Designing an antibody Fv against a thioredoxin

A surface that mixes acidic, basic and greasy side chains is awkward to bind, because a partner must replace the water around each buried charge while fitting closely against the nonpolar patches. The site on thioredoxin from Sinobacterium caligoides, formed by helices and neighboring loops, posed this problem.

The target sequence was: MQESLPAYQKDLAVILEHIDRRDSFVLNIVADWCTDCTERQAPLMAGFVERLNDESILTVQLLAQHEKNEYLSPEHCSFVAKLGGHGFPRTVAFINGIADSESYVEVVEEHTMKKLADKFIQKLRAN

The starting heavy and light variable domains were: VH: EVKLVESGGGLVKPGGSLKLSCAASGFTFKDYYMSWVRQTADKRLEWVASIDKDGDAYYSGSVKGRFTISRDIARNILYLQMSSLRSEDTAMYYCARHTLVNNVMNHWGQGTLVTVSS VL: DVVVTQTPLSLPVSLGDQASISCRSSEVLLNSNGNNYLEWYLQKPGQSPKLLIYKASTLQPGVPDRFSGSGSGTDFTLKISRVEAEDLGVYYCFDNINNQGKFGGGTKLEIK

Computed backbone of the complex, before any changes:
Amino acid sequence: MQESLPAYQKDLAVILEHIDRRDSFVLNIVADWCTDCTERQAPLMAGFVERLNDESILTVQLLAQHEKNEYLSPEHCSFVAKLGGHGFPRTVAFINGIADSESYVEVVEEHTMKKLADKFIQKLRAN
Amino acid sequence: EVKLVESGGGLVKPGGSLKLSCAASGFTFKDYYMSWVRQTADKRLEWVASIDKDGDAYYSGSVKGRFTISRDIARNILYLQMSSLRSEDTAMYYCARHTLVNNVMNHWGQGTLVTVSS
Amino acid sequence: DVVVTQTPLSLPVSLGDQASISCRSSEVLLNSNGNNYLEWYLQKPGQSPKLLIYKASTLQPGVPDRFSGSGSGTDFTLKISRVEAEDLGVYYCFDNINNQGKFGGGTKLEIK
């Protein structure tokens, strides 16, 4: 049976549209080779997304790389570089289309994922 | 998971009183704006009352002076005390929780039916 | 005395059609912060109302992208690009500019 992509995983073009519309949302950036992404964080993502959905906060995930050190496109490379570059999984809030200055790398445990969701809620609430 | 469960509906005569409850779980109850919204048999929706995080209450003109919204923070219960009930108050009463960020009603209970009839 | 008017009251469609629902408020919903405090709700048969769109155009997470909201000030539109059977039900707009919210009268989306 072929596994489907999670509903929250989106192409870069979709994410850029949210930015152009000045949307507020949470972006999670992952790589297929990253075991912290695929083995540790992935099982926790549904709960993380649900917590944010409970606050009507959109969460989207970008796959940046299939293979280590090789971005899916030059546009992926440029985009991820603006958000802090290498370091997966990475999670960052966009507030009115602008990436927050703080991003969070390697948050992969259940309790820290829950605290991260609450932190993003507070960041968006302050604006 | 956010859950809201209304109770306390029933049949009541005009001029009577009834107290509705909404049991809440899955969130920090004291921090959230909450509302009562009712739906009449013709499917029209009407906002009834709200209470904010500071405990300040707001009422529609149709119920002001007759209904009181309140809450028990320790037990996570939202209340609607209804008095001087009229046939026009017959409706399904929903409890709703607002989001912190955008103040929108993104979680609703299943409703409790109030019938005001002789 | 705020009045919120929805049109049409009933909207029969075939599956795959585009649907368009209008909402007009007698007061301006655009705040000084640049946001329009207009929401859209869907109530499917036998269910509680569910939020679809807030701030006129922002989709609630999990709402399909065939839904869109537009408009500013007093006039707002909900569009469904290709109606599916799961979209059937009653749509309500909600004026949320102040603490005294007002629903529109509802629009029933139904199959011809």

Residues are numbered sequentially along each chain, not by an antibody scheme, and those called heavy or light belong to the binder. All structures were modeled, and every verdict on binding was a prediction drawn from them, not a measurement.

Step 1 applied heavy L100Y + light P61A to the starting design. Heavy Leu100, in CDR-H3, lay against target Glu55 and Arg125 and hydrogen-bonded to Glu55 through its backbone. Light Pro61, in CDR-L2, rested on target Asn53, Ser56 and Leu58. The pair was computed to be strongly unfavorable. No reliable bound arrangement emerged, so neither edit could be singled out.

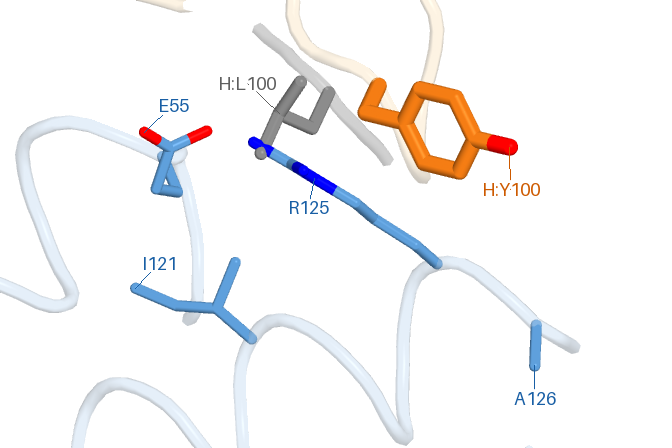
Heavy L100Y is shown with the old side chain gray, the new one orange, and target Glu55, Ile121, Arg125 and Ala126 blue. These views use one predicted model apiece and draw its polar contacts as dashes; a bond that most other predictions lack is treated as absent in the text.

Step 2 combined heavy K53Y + heavy L100K, replacing a CDR-H2 lysine that grazed target Arg125 and the same leucine. This too was computed to be strongly unfavorable, and the antibody could not be placed with confidence. A lysine at heavy 100 may have been repelled by target Arg125.

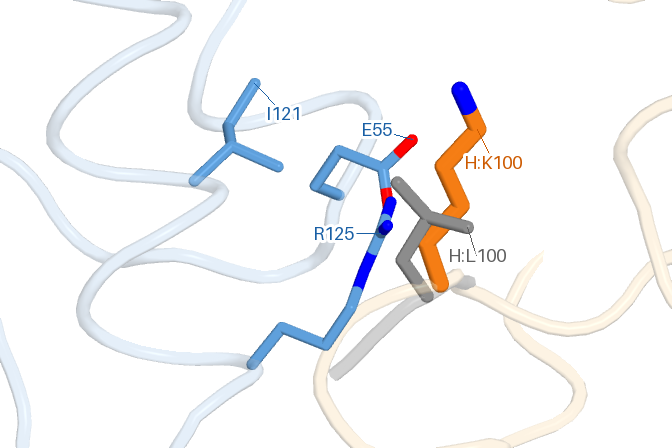
Heavy L100K appears with target Glu55, Ile121 and Arg125.

Step 3 tried heavy N106Y + light P61L. Heavy Asn106, in CDR-H3, hydrogen-bonded to target Ser56 and the backbone of Asp54, near the patch covered by light Pro61. The prediction was highly unfavorable, with no trustworthy complex. Either larger side chain might have crowded this stretch.

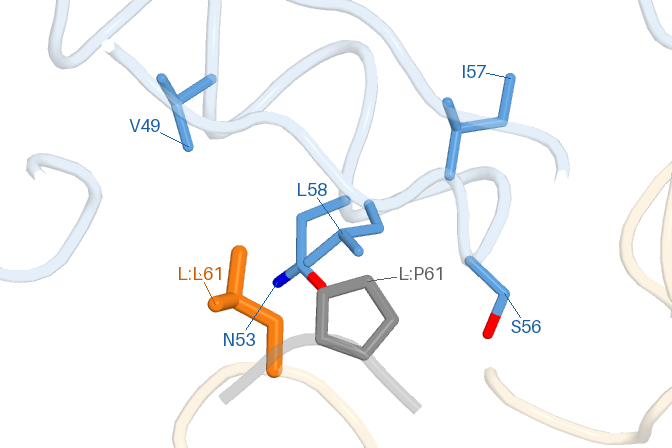
Light P61L is drawn with target Asn53, Ser56 and Leu58.

Step 4 made one edit, light Q60F, to a CDR-L2 glutamine that touched and hydrogen-bonded to target Ser56. It was computed to be strongly favorable and gave the best design so far. The ring lay against target Ser56, which lost its bonds to the glutamine and heavy Asn106 but gained contact with heavy Thr99 and a bond to the heavy Val101 backbone. Heavy Leu100 also reached target Ile121. A broad, flat side chain probably helped the neighboring CDR-H3 settle.

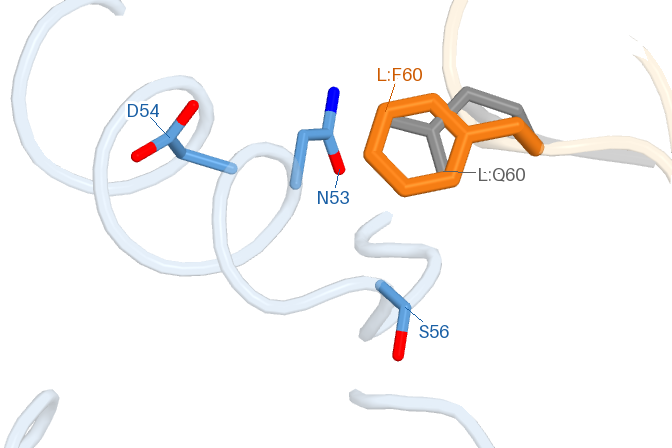
Light Q60F is shown beside target Asn53, Asp54 and Ser56.

Step 5 added heavy N106Y + light S57F to that design. Heavy Asn106 now hydrogen-bonded to both the side chain and backbone of target Asp54, while the backbone of light Ser57, in CDR-L2, bonded to target Arg21. The computed effect was unfavorable. The tyrosine merely leaned on target Asp54, whose salt bridge with heavy Arg97 disappeared, and the phenylalanine found no lasting contact. The acid had probably lost polar partners it needed.

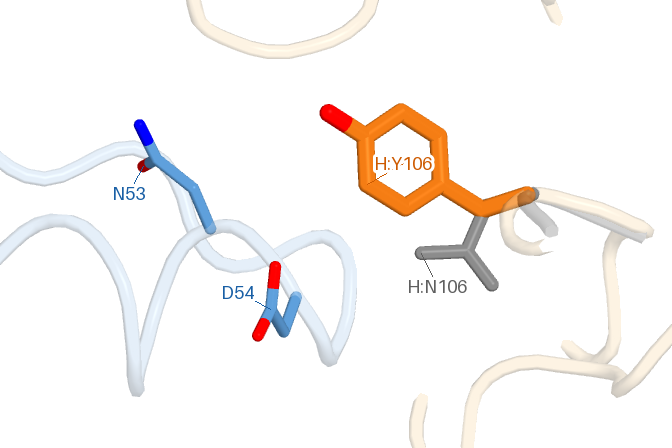
Heavy N106Y appears with target Asn53 and Asp54.

Step 6, heavy L100M + heavy N102D, changed the leucine lying on target Glu55, Ile121 and Arg125 and a CDR-H3 asparagine bonded to target Ser56. It was computed to be strongly unfavorable and yielded no dependable structure. A new negative charge near target Asp54 and Glu55 was one possible cause, and the loss of leucine's branched shape another.

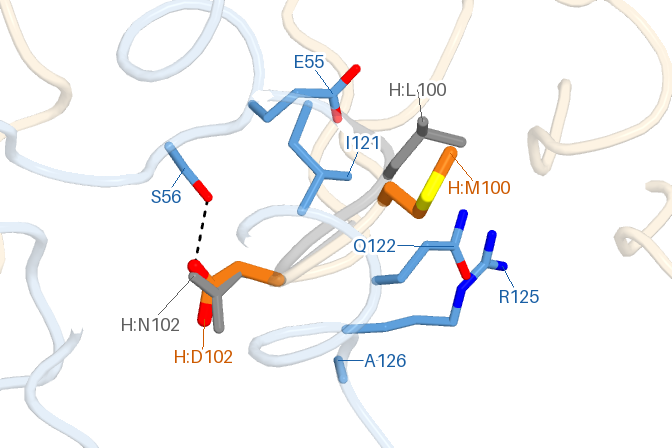
Heavy L100M + heavy N102D are drawn with target Glu55, Ser56, Ile121 and Arg125.

Step 7 paired heavy D31Y + light S57Q. Heavy Asp31, in CDR-H1, only brushed target Arg125, and light Ser57 had its backbone bond to target Arg21. The pair was computed to be about neutral and was not kept. The tyrosine also just brushed the target and the glutamine held no steady contact, suggesting that both positions were peripheral.

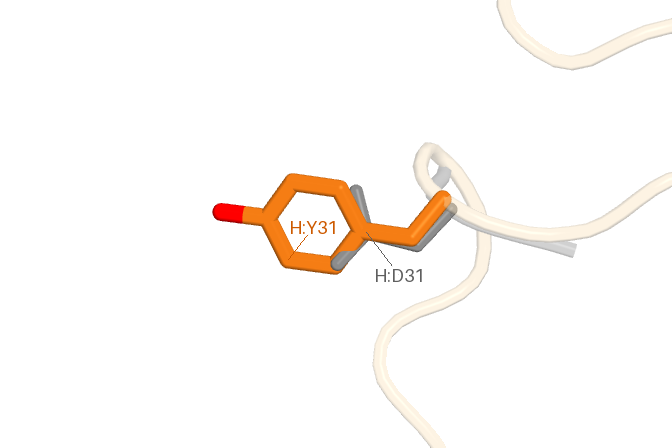
Heavy D31Y is shown with no target residue near enough to draw.

Step 8 introduced heavy H107R + light T58R. Heavy His107, in CDR-H3, touched and hydrogen-bonded to target Asp54, whereas light Thr58, in CDR-L2, had no regular partner. Computed to be favorable, both edits were carried forward. Heavy Arg107 formed a salt bridge with target Asp54, and light Arg58 formed one with target Asp23. Charge pairing apparently outweighed the loss of hydrogen bonds from heavy Val101 and light Tyr54 to target Ser56.

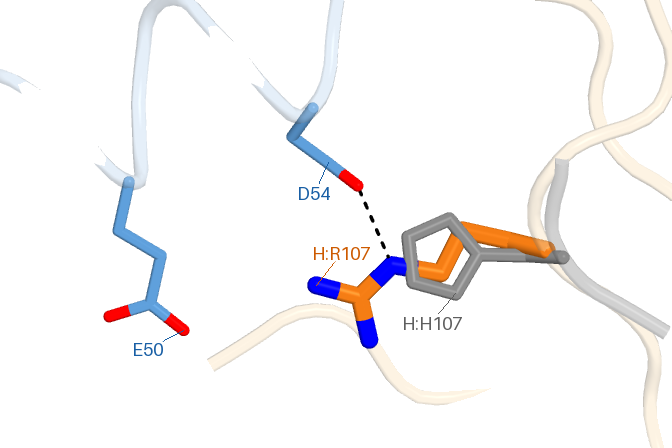
Heavy H107R appears with target Glu50 and Asp54.

Step 9 tested heavy Y32H + heavy V101L. Heavy Tyr32, in CDR-H1, touched and hydrogen-bonded to target Glu55, and heavy Val101 nestled against target Ile57, Leu124 and Arg125. The result was predicted to be strongly unfavorable. Histidine kept the hydrogen bond but not the packing, and leucine kept valine's neighbors. Heavy Asp31 gained a salt bridge to target Arg125, but heavy Leu100 left target Ile121, perhaps reflecting a poorer fit of CDR-H3.

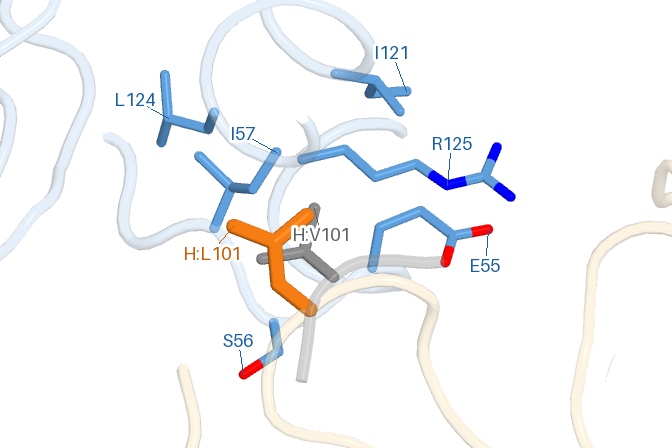
Heavy V101L is drawn with target Ile57, Ile121, Leu124 and Arg125.

Step 10, heavy Y32W + heavy L100G, replaced two residues that both touched and bonded to target Glu55. It was computed to be strongly unfavorable, and the model found no convincing way to dock. Glycine would remove packing and loosen the loop, though the bulky tryptophan could also have interfered.

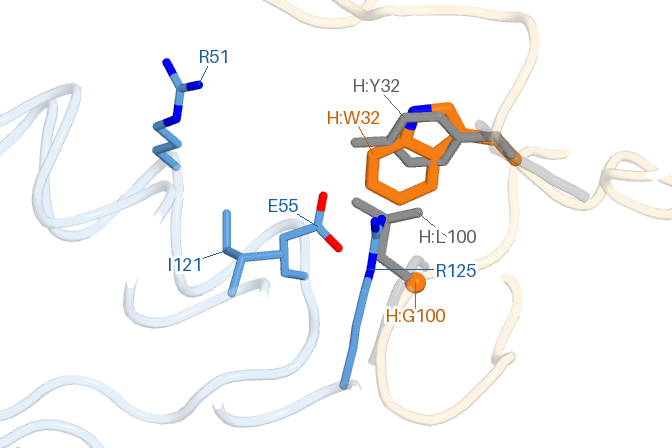
Heavy Y32W + heavy L100G appear with target Arg51, Glu55, Ile121 and Arg125.

Step 11 exchanged the ring resting on target Ser56 through light F60L. This edit alone was computed to be highly unfavorable. Leucine scarcely reached the serine, heavy Thr99 lost contact with it, and heavy Asn106 lost a bond to target Asp54. Hydrophobicity seemed insufficient without the ring's size and shape.

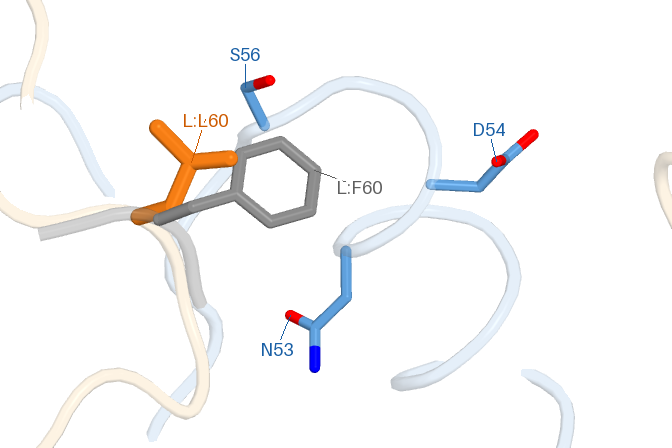
Light F60L is shown with target Asn53, Asp54 and Ser56.

Step 12 made heavy Y32R + light N98K, altering the tyrosine bonded to target Glu55 and a CDR-L3 asparagine with no stable target contact. The pair was computed to be strongly favorable and joined the best design so far. Heavy Arg32 formed a salt bridge with target Glu55, whose backbone gained a hydrogen bond to that of heavy Val101. Light Lys98 found no partner, making the arginine the likelier cause, although the edits were never separated.

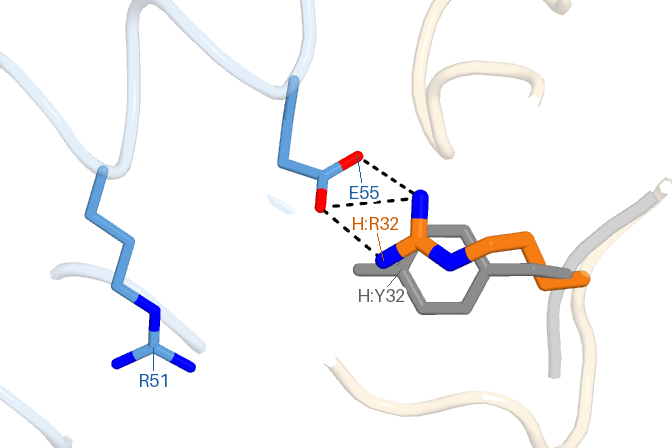
Heavy Y32R is drawn beside target Arg51 and Glu55.

Step 13 applied heavy V101L alone, at the valine touching target Ile57, Leu124 and Arg125. The prediction was unfavorable. Leucine retained those neighbors and the backbone bond to target Glu55, so the contacts did not explain the result. The smaller valine may simply have fitted better.

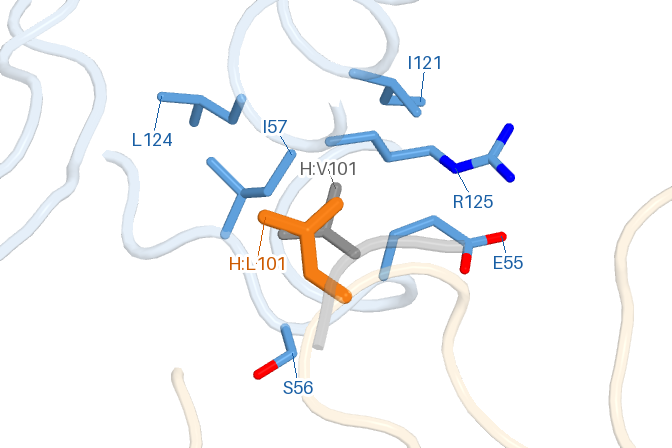
Heavy V101L appears among target Glu55, Ile57, Leu124 and Arg125.

Step 14, heavy L100E + heavy V101T, changed the adjacent residues covering target Ile57, Ile121, Leu124 and Arg125. It was computed to be strongly unfavorable. Yet the glutamate gained a salt bridge to target Arg125, and the threonine hydrogen-bonded to target Glu55 and Ser56. Stripping water from polar groups beside a greasy patch probably cost more than the new bonds repaid.

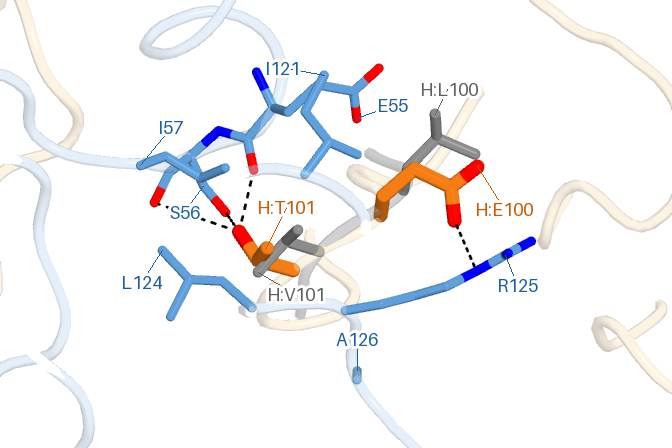
Heavy L100E + heavy V101T are shown with target Glu55, Ser56, Ile121, Leu124 and Arg125.

Step 15 was the reversal light R58T, removing an arginine that paired with target Asp23 but sat near the like charge of target Arg21. Its computed effect was roughly neutral, and the arginine stayed. Threonine only skimmed target Arg21, while light Tyr54 gained a bond to target Ser56. Attraction and repulsion may have canceled, which pointed to heavy Arg107 as the main contributor in step 8.

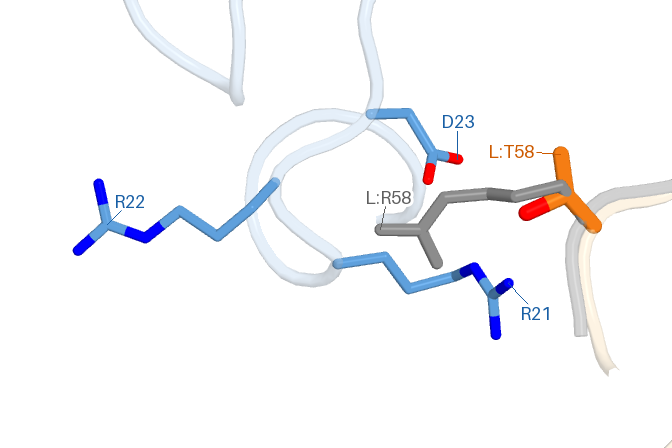
Light R58T is drawn with target Arg21, Arg22 and Asp23.

Step 16 combined heavy D31S + light F60D, replacing the aspartate that grazed target Arg125 and the ring on target Ser56. The pair was computed to be strongly unfavorable. Each new residue hydrogen-bonded to its predecessor's neighbor, but heavy Thr99 and Asn102 lost their hold on target Ser56, and heavy Val101 lost its bond to target Glu55. As in step 11, removing the ring appeared to unsettle CDR-H3.

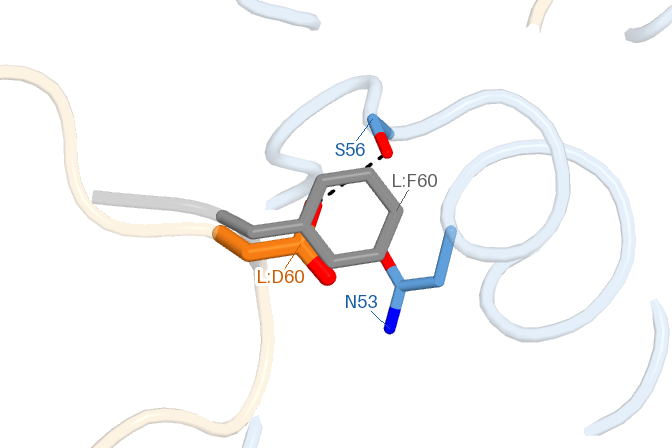
Light F60D appears with target Asn53 and Ser56.

The best design overall came from step 12 and carried heavy Y32R + heavy H107R + light T58R + light Q60F + light N98K. It was computed to be far more favorable than the start, with a confidently modeled interface.

Its sequences were: VH: EVKLVESGGGLVKPGGSLKLSCAASGFTFKDRYMSWVRQTADKRLEWVASIDKDGDAYYSGSVKGRFTISRDIARNILYLQMSSLRSEDTAMYYCARHTLVNNVMNRWGQGTLVTVSS VL: DVVVTQTPLSLPVSLGDQASISCRSSEVLLNSNGNNYLEWYLQKPGQSPKLLIYKASRLFPGVPDRFSGSGSGTDFTLKISRVEAEDLGVYYCFDNIKNQGKFGGGTKLEIK

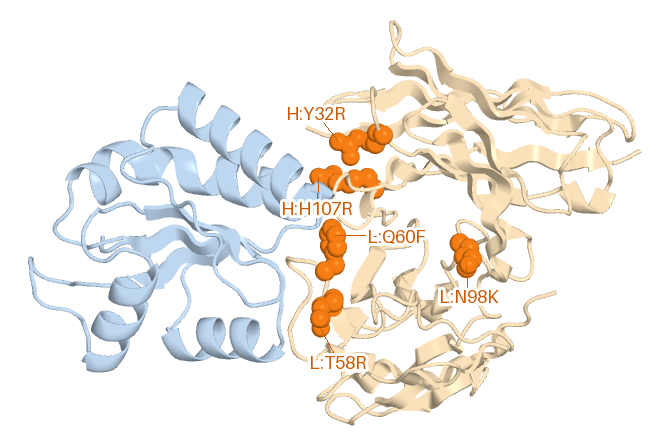
The whole final complex is shown with the target pale blue, the binder pale orange, and side chains that differ from the start as orange spheres.

The predictions favored a binder centered on target Asp54, Glu55 and Ser56. Arginines at heavy 32, 97 and 107 met the two acids, asparagines at heavy 102 and 106 supplied hydrogen bonds, and phenylalanine at light 60 covered the serine better than glutamine, leucine or aspartate. Beside this center, they favored nonpolar heavy Leu100 and compact heavy Val101 against target Ile57, Ile121 and Leu124, with light Pro61 on target Leu58, although heavy 100, 102 and 106 and light 61 were only ever changed in paired edits. Heavy 31 and light 57 and 58 seemed to matter little. The predictions argued against enlarging heavy 101, removing the ring at light 60, or trading close nonpolar packing for additional polar bonds.